Q: How does a small helical binder hold on to a surface that mixes greasy aromatic rings with aspartates and small hydroxyl groups, which all need polar partners once water is displaced? The target is a Micrococcales peptidase, and the binder has 70 residues.

Target: MVIRWQGVAIVGSVVAATVIPAGPASAWVDSRCGLWTATASYRHASGLSSVYITANVDAKGLWNSNSDVNFVPAASGQTEKVYMTAYNVWSADYDGLWTADDCNANGHSIGTVNVMLNRVYTDSYSSSGKKQVMVHELGHAIGLGHTGSASCSGQPIMYGSSDRYFTCGHIAPQTDDINGANALV

Starting binder: MNPIRSAFNRLVEKFNGNLDEIYEAMKKGLDPKLAEAVLKFLEQFEGKEFSKKELMEEFFKFLEEYLKSQ

Predicted starting complex, target first:
Amino acid sequence: MVIRWQGVAIVGSVVAATVIPAGPASAWVDSRCGLWTATASYRHASGLSSVYITANVDAKGLWNSNSDVNFVPAASGQTEKVYMTAYNVWSADYDGLWTADDCNANGHSIGTVNVMLNRVYTDSYSSSGKKQVMVHELGHAIGLGHTGSASCSGQPIMYGSSDRYFTCGHIAPQTDDINGANALV
Amino acid sequence: MNPIRSAFNRLVEKFNGNLDEIYEAMKKGLDPKLAEAVLKFLEQFEGKEFSKKELMEEFFKFLEEYLKSQ
Repeated sequence: MVIRWQGVAIVGSVVAATVIPAGPASAWVDSRCGLWTATASYRHASGLSSVYITANVDAKGLWNSNSDVNFVPAASGQTEKVYMTAYNVWSADYDGLWTADDCNANGHSIGTVNVMLNRVYTDSYSSSGKKQVMVHELGHAIGLGHTGSASCSGQPIMYGSSDRYFTCGHIAPQTDDINGANALV
Repeated sequence: MNPIRSAFNRLVEKFNGNLDEIYEAMKKGLDPKLAEAVLKFLEQFEGKEFSKKELMEEFFKFLEEYLKSQ
């Protein structure tokens, strides 16, 4: 029988195993490229139709009313944090996209980030369908990555396809999305 | 995969090819023009025997033609 030489006995604490019920497991993902503070300015791209402007306003409103995030309109002459667009990308299979030019070592986006609705698909969505895509893309702007499963129970708005809406009926941030957003800002 | 095609395929599986339930779910997410076109597409299958695979493949053909015409 070989006994390890490092048998230093630390006469220490008896760790009483208190069984504390585990809270719900977090599913949200930190993309390492999100907001650095809770307040972020936004601007609509020039030339957006009223249905897309409405989708943008309603989507940011759902984040503002359900989380610590505070999306506010950019003032005239202020550089916005989030630029909200809609245009056609015919070769793409995505209905929305978030992009940032750079991320710093602390996990924050640098400069203006862009969110876009791909009008190839979203022109054929209902107002709720447009809104839920924007809610999802704003989740990326906050710093949330894709997560969740095909199961509708508790499926986050950050689930990576619009099946979150078409199959599960989710439009607003869900509990996991809200927990993630609040943790990151 | 095209996100509208993906949603349709998921709903065909969820509702086991029941045309009325598929339509009701799809129309909630679509603008009225496409919703009406989807209804007319599904009406072609009313009272006929078809597989889920046939329904999904025919929807893809319909959808591609519809999107190109927009």

A: The binder starts by offering both chemistries. Its N-terminus and helix 1 run across target D93, D95, Y121, Y125, D163, F166 and T167, while the end of helix 2 and the following loop meet target S124, S126 and Y165 through backbone hydrogen bonds. Every structure and binding effect here is computed, not measured. Each variant is compared with the template, the best design up to that point.

Q: What does binder L34→M do?

A: It is predicted to improve binding. Both side chains rest against target S124 from helix 3, and binder G29 gains a further backbone hydrogen bond to target S126. Unbranched, flexible methionine may let the nearby loop settle more closely. M34 enters the template.

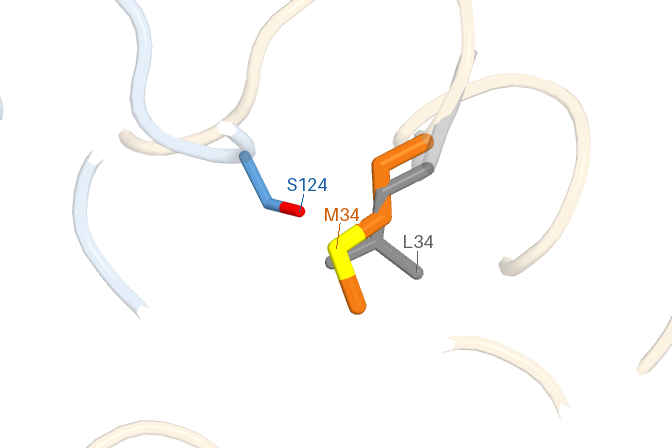
Binder L34→M beside target S124, with the old side chain gray, the new one orange and target residues blue. The close-ups each come from a single predicted structure, whose polar contacts are dashed; the text counts only contacts that most of the models share.

Q: And P3→K with I4→M?

A: The calculation strongly disfavors the pair. At the start of helix 1, P3 lies against target D95 and Y121, and I4 against Y121 and Y125. The variant cannot be placed reliably on the target. Two compact side chains become long, mobile ones, which may loosen the fit around the tyrosines, though either mutation could be responsible.

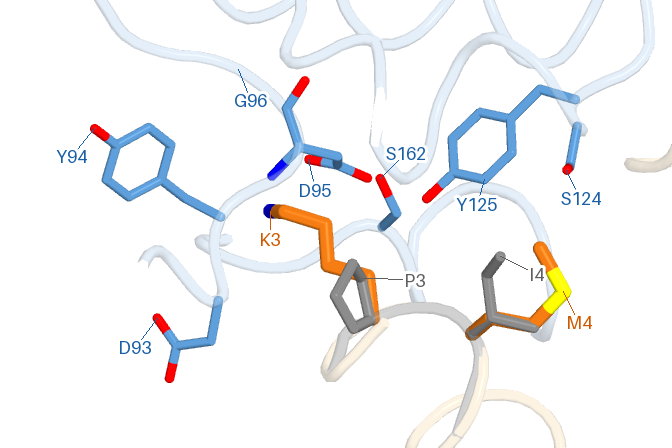
P3→K and I4→M overlaid on the template's pose, near target D93, D95 and Y125.

Q: Further along helix 1, what about L11→A?

A: That is expected to hurt. Leucine reaches target T167, whereas alanine only grazes it. Binder A7 and R10 pick up hydrogen bonds to target D163 and A150, respectively, but the extra bond from G29 to S126 disappears. The new bonds apparently do not repay those losses.

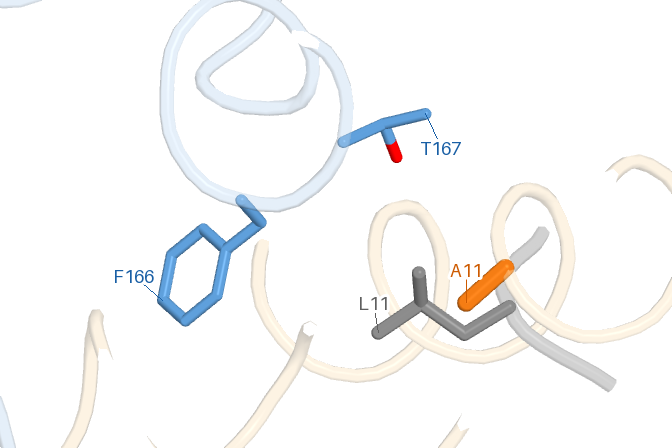
L11→A beside target F166 and T167.

Q: How do S6→R and K53→E fare together?

A: This variant is predicted to bind better. On helix 1, S6 hardly reaches target D163, while arginine lies against it, bringing positive charge near the carboxylate, though no salt bridge appears. Position 53, on helix 4, has no lasting contact with the target in either form. Arginine is the likelier cause, but the pair is not separated, and both are carried forward.

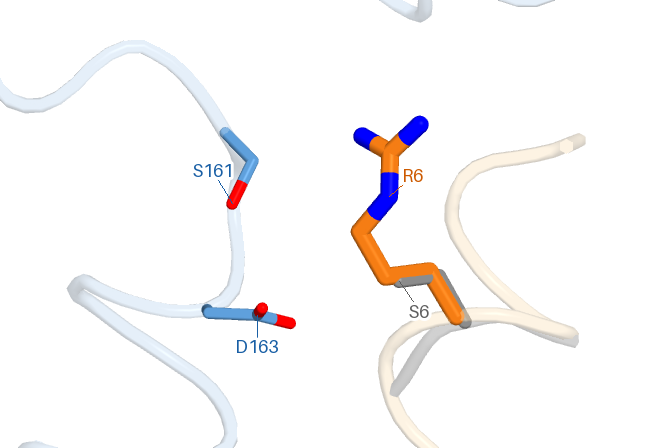
S6→R near target S161 and D163.

Q: What happens with N2→T and R6→K?

A: Binding is predicted to be much worse. T2 retains asparagine's contact with target Y121 and adds D93, but K6 lies against S161 instead of D163. Binder P3 gains D93 and Y94, while I4 loses Y121 and M1 loses its backbone hydrogen bond to D93. The N-terminus seems to be reseated, so this is no clean test of lysine against arginine.

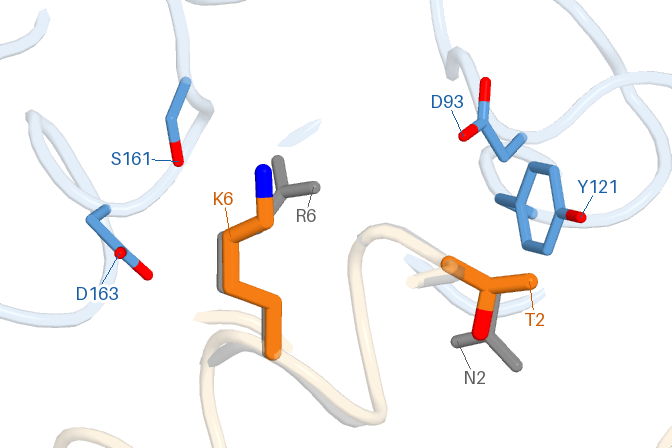
N2→T and R6→K among target D93, Y121, S161 and D163.

Q: What about A7→F with K14→T, both on helix 1?

A: They are expected to hurt badly. F7 touches target F166 as alanine does, but short T14 gives up lysine's hydrogen bond to the T167 backbone. The binder shifts: R6 forms a salt bridge with D163 and R10 bonds to T167, while M1, P3 and I4 lose their contacts with D93, D95 and Y121, respectively. The ring may wedge the helix aside, although the missing lysine could matter too.

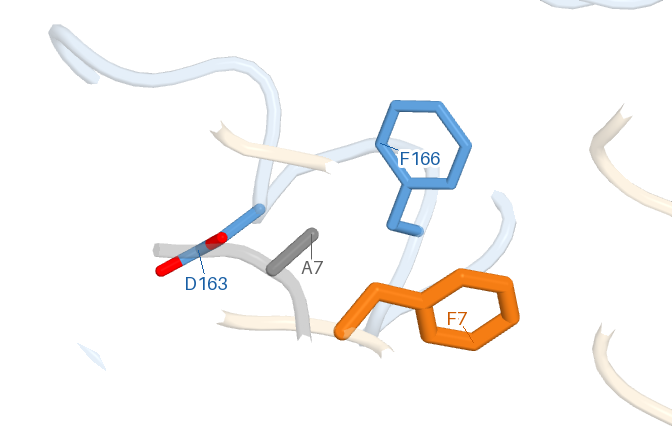
A7→F beside target D163 and F166.

Q: And R6→L with L11→F?

A: The pair is strongly disfavored by the calculation, which finds no dependable bound arrangement. Leucine removes the positive charge beside target D163. Phenylalanine puts a rigid ring where the template's L11 just brushes F166 and T167. This variant alone cannot tell those effects apart.

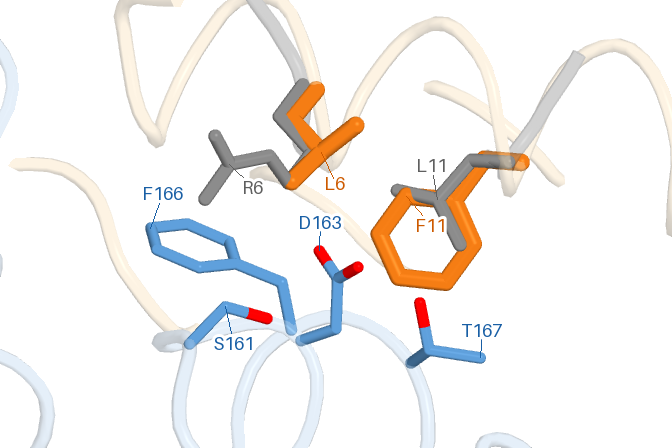
R6→L and L11→F overlaid on the template's pose, with target S161, D163, F166 and T167.

Q: What comes of R10→H and D31→Y?

A: They are predicted to impair binding severely, leaving its geometry uncertain. R10, on helix 1, forms a salt bridge with target D163 that shorter, mostly neutral histidine is unlikely to replace. D31, in the loop after helix 2, touches S124 and shares a backbone hydrogen bond with it, so a bulky tyrosine might disturb that close approach. Either could explain the loss.

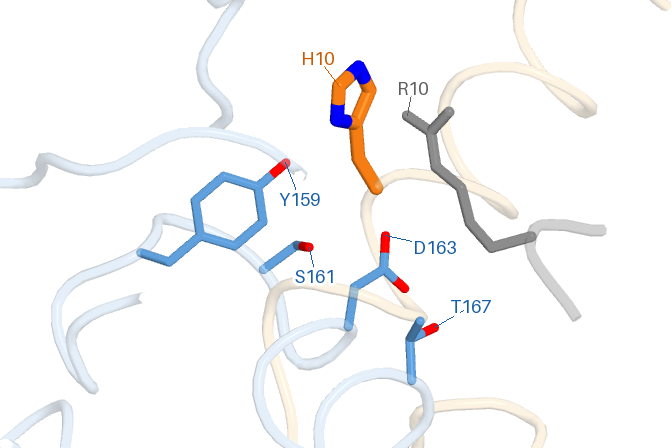
R10→H overlaid on the template's pose, near target Y159, S161, D163 and T167.

Q: How about N2→E with K14→M?

A: That variant is predicted to bind worse. E2 still touches target Y121, but brings negative charge toward an acidic patch. M14 lies against T167, yet its side chain cannot donate lysine's hydrogen bond. Binder A7 gains a bond to D163, and R10 gains one to A150 plus contact with T167, apparently without compensating.

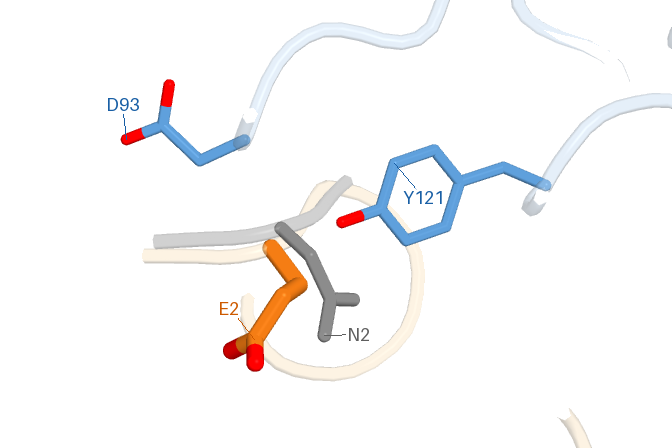
N2→E near target D93 and Y121, with the old binder overlaid on the new pose.

Q: What about M26→Q and D31→E?

A: These are predicted to be very harmful, and no trustworthy complex emerges. M26, on helix 2, only skims target F166, so a polar replacement might matter more to the binder's own packing. E31 keeps the charge but lengthens the side chain beside S124, perhaps crowding the loop. Their shares are unknown.

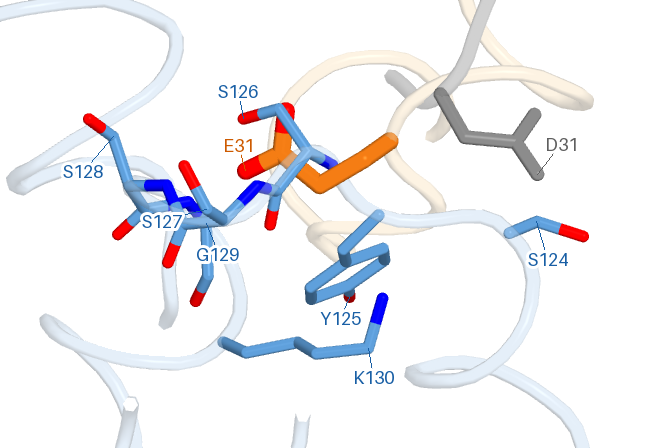
D31→E overlaid on the template's pose, beside the target stretch from S124 to K130.

Q: And L11→F by itself?

A: The calculation strongly disfavors it, again without a reliable placement. Although leucine touches target F166 and T167 only lightly, the space probably cannot take a ring. With alanine also disfavored, medium size seems to suit this position. L11→F could also account for the earlier paired result, leaving R6→L unjudged.

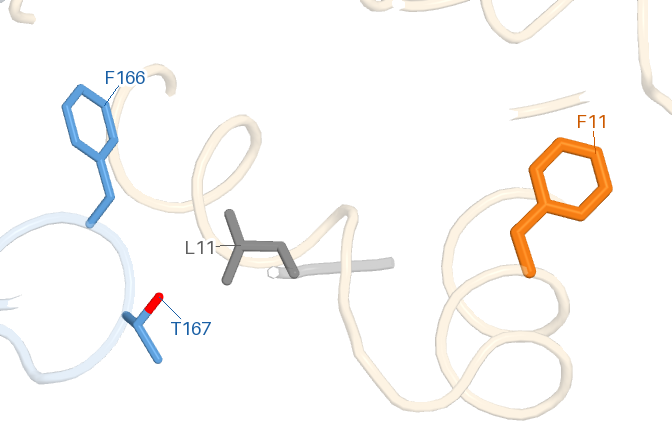
L11→F overlaid on the template's pose, next to target F166 and T167.

Q: What does A7→V do?

A: It is predicted to be harmless, with no clear benefit. Valine keeps the contact with target F166 and adds S162. Binder P3 gains D93, and L11 and K14 settle against T167, but the M1 and K14 hydrogen bonds and R6's contact with D163 are lost. The exchanges seem to cancel, and the template keeps alanine.

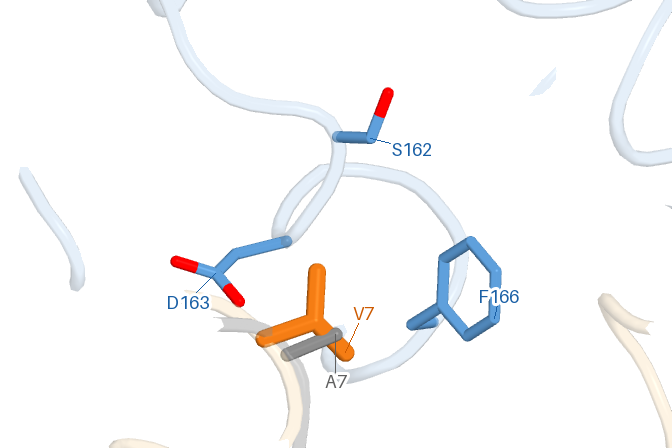
A7→V among target S162, D163 and F166.

Q: What about D31→N with S69→A?

A: The pair is expected to help. N31 preserves both the side-chain contact and the backbone bond with target S124, and adds a hydrogen bond to the D123 backbone. An amide can donate to a carbonyl, which a charged aspartate cannot, at almost the same size. Position 69, on helix 4, stays clear of the target, so N31 is the plausible but unisolated cause. Both join the template.

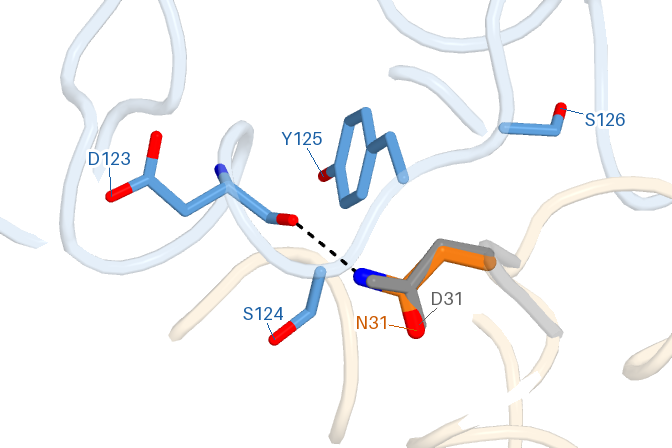
D31→N beside target D123, S124, Y125 and S126.

Q: And M1→W with N2→F?

A: They are predicted to impair binding greatly. The N-terminal residues trade partners: position 1 leaves its backbone bond with target D93 to touch and bond with Y121, while position 2 moves from Y121 to D93. Binder I4 and L67, the latter on helix 4, both lose Y121. The large rings may displace the packing already around that tyrosine.

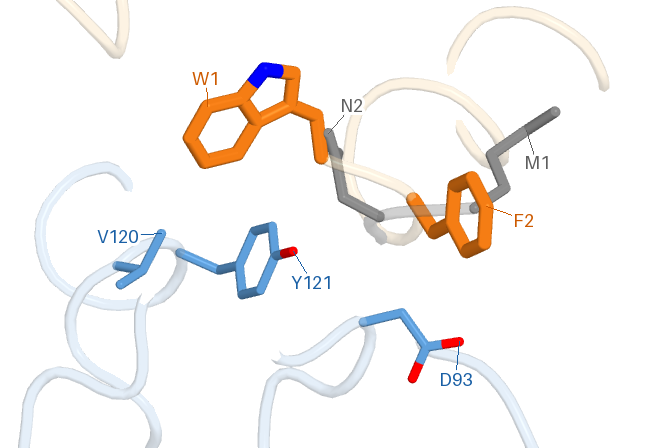
M1→W and N2→F near target D93, V120 and Y121.

Q: What happens with N2→G and A7→D?

A: Far weaker binding is predicted, with no credible docked structure. Glycine removes the side chain that meets target Y121. Aspartate puts a charge against F166 and near D163, where dehydration and repulsion could both be costly. Neither mutation is tested alone.

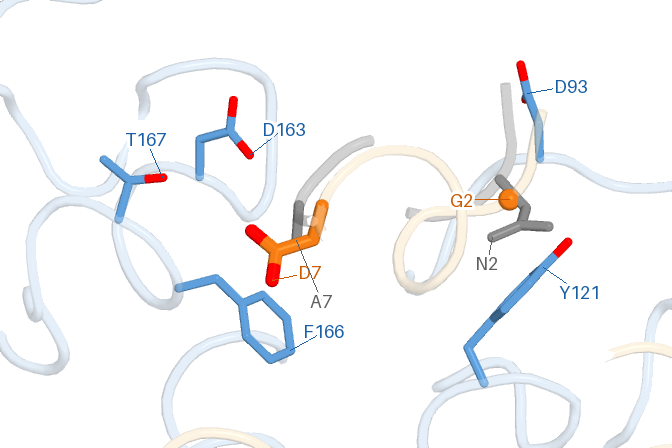
A7→D and N2→G overlaid on the template's pose, with target D93, Y121, D163, F166 and T167.

Q: Which design comes out best overall?

A: The one carrying S6→R, D31→N, L34→M, K53→E and S69→A. It is predicted to bind far better than the start, with a confidently modelled interface.

Final binder: MNPIRRAFNRLVEKFNGNLDEIYEAMKKGLNPKMAEAVLKFLEQFEGKEFSKEELMEEFFKFLEEYLKAQ

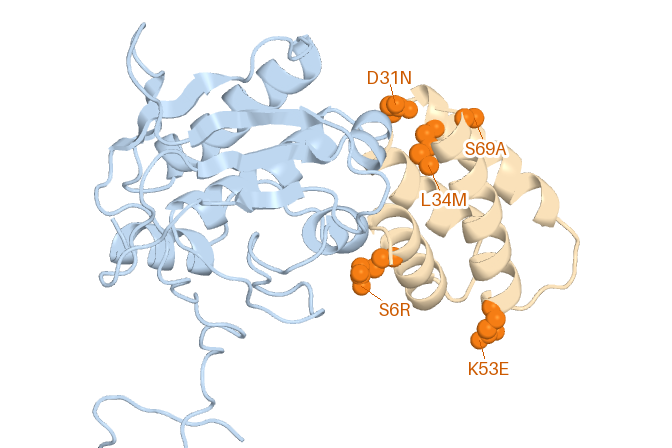
The final complex, with the target pale blue, the binder pale orange and the mutated side chains as orange spheres.

Q: So what does this target want from a binder?

A: The predictions favor compact packing around its aromatic residues: binder N2, P3, I4 and L67 at Y121, and A7 and L30 at F166. Position 7 suits alanine or valine, and position 11 a medium aliphatic side chain. They also favor long, basic side chains along helix 1, with R6 and R10 at target D163 and K14 reaching the T167 backbone. Around target D123 to S126, they favor backbone bonds from binder K28, G29 and N31, a small amide at 31, and methionine at 34.

The clearest things to avoid are a ring or alanine at 11. Paired mutations suggest, less firmly, avoiding aromatics at 1, 2 and 7, acids at 2 and 7, longer side chains at 31, and loss of the basic residues. New contacts alone are a poor guide, since several disfavored variants gain some while giving up others.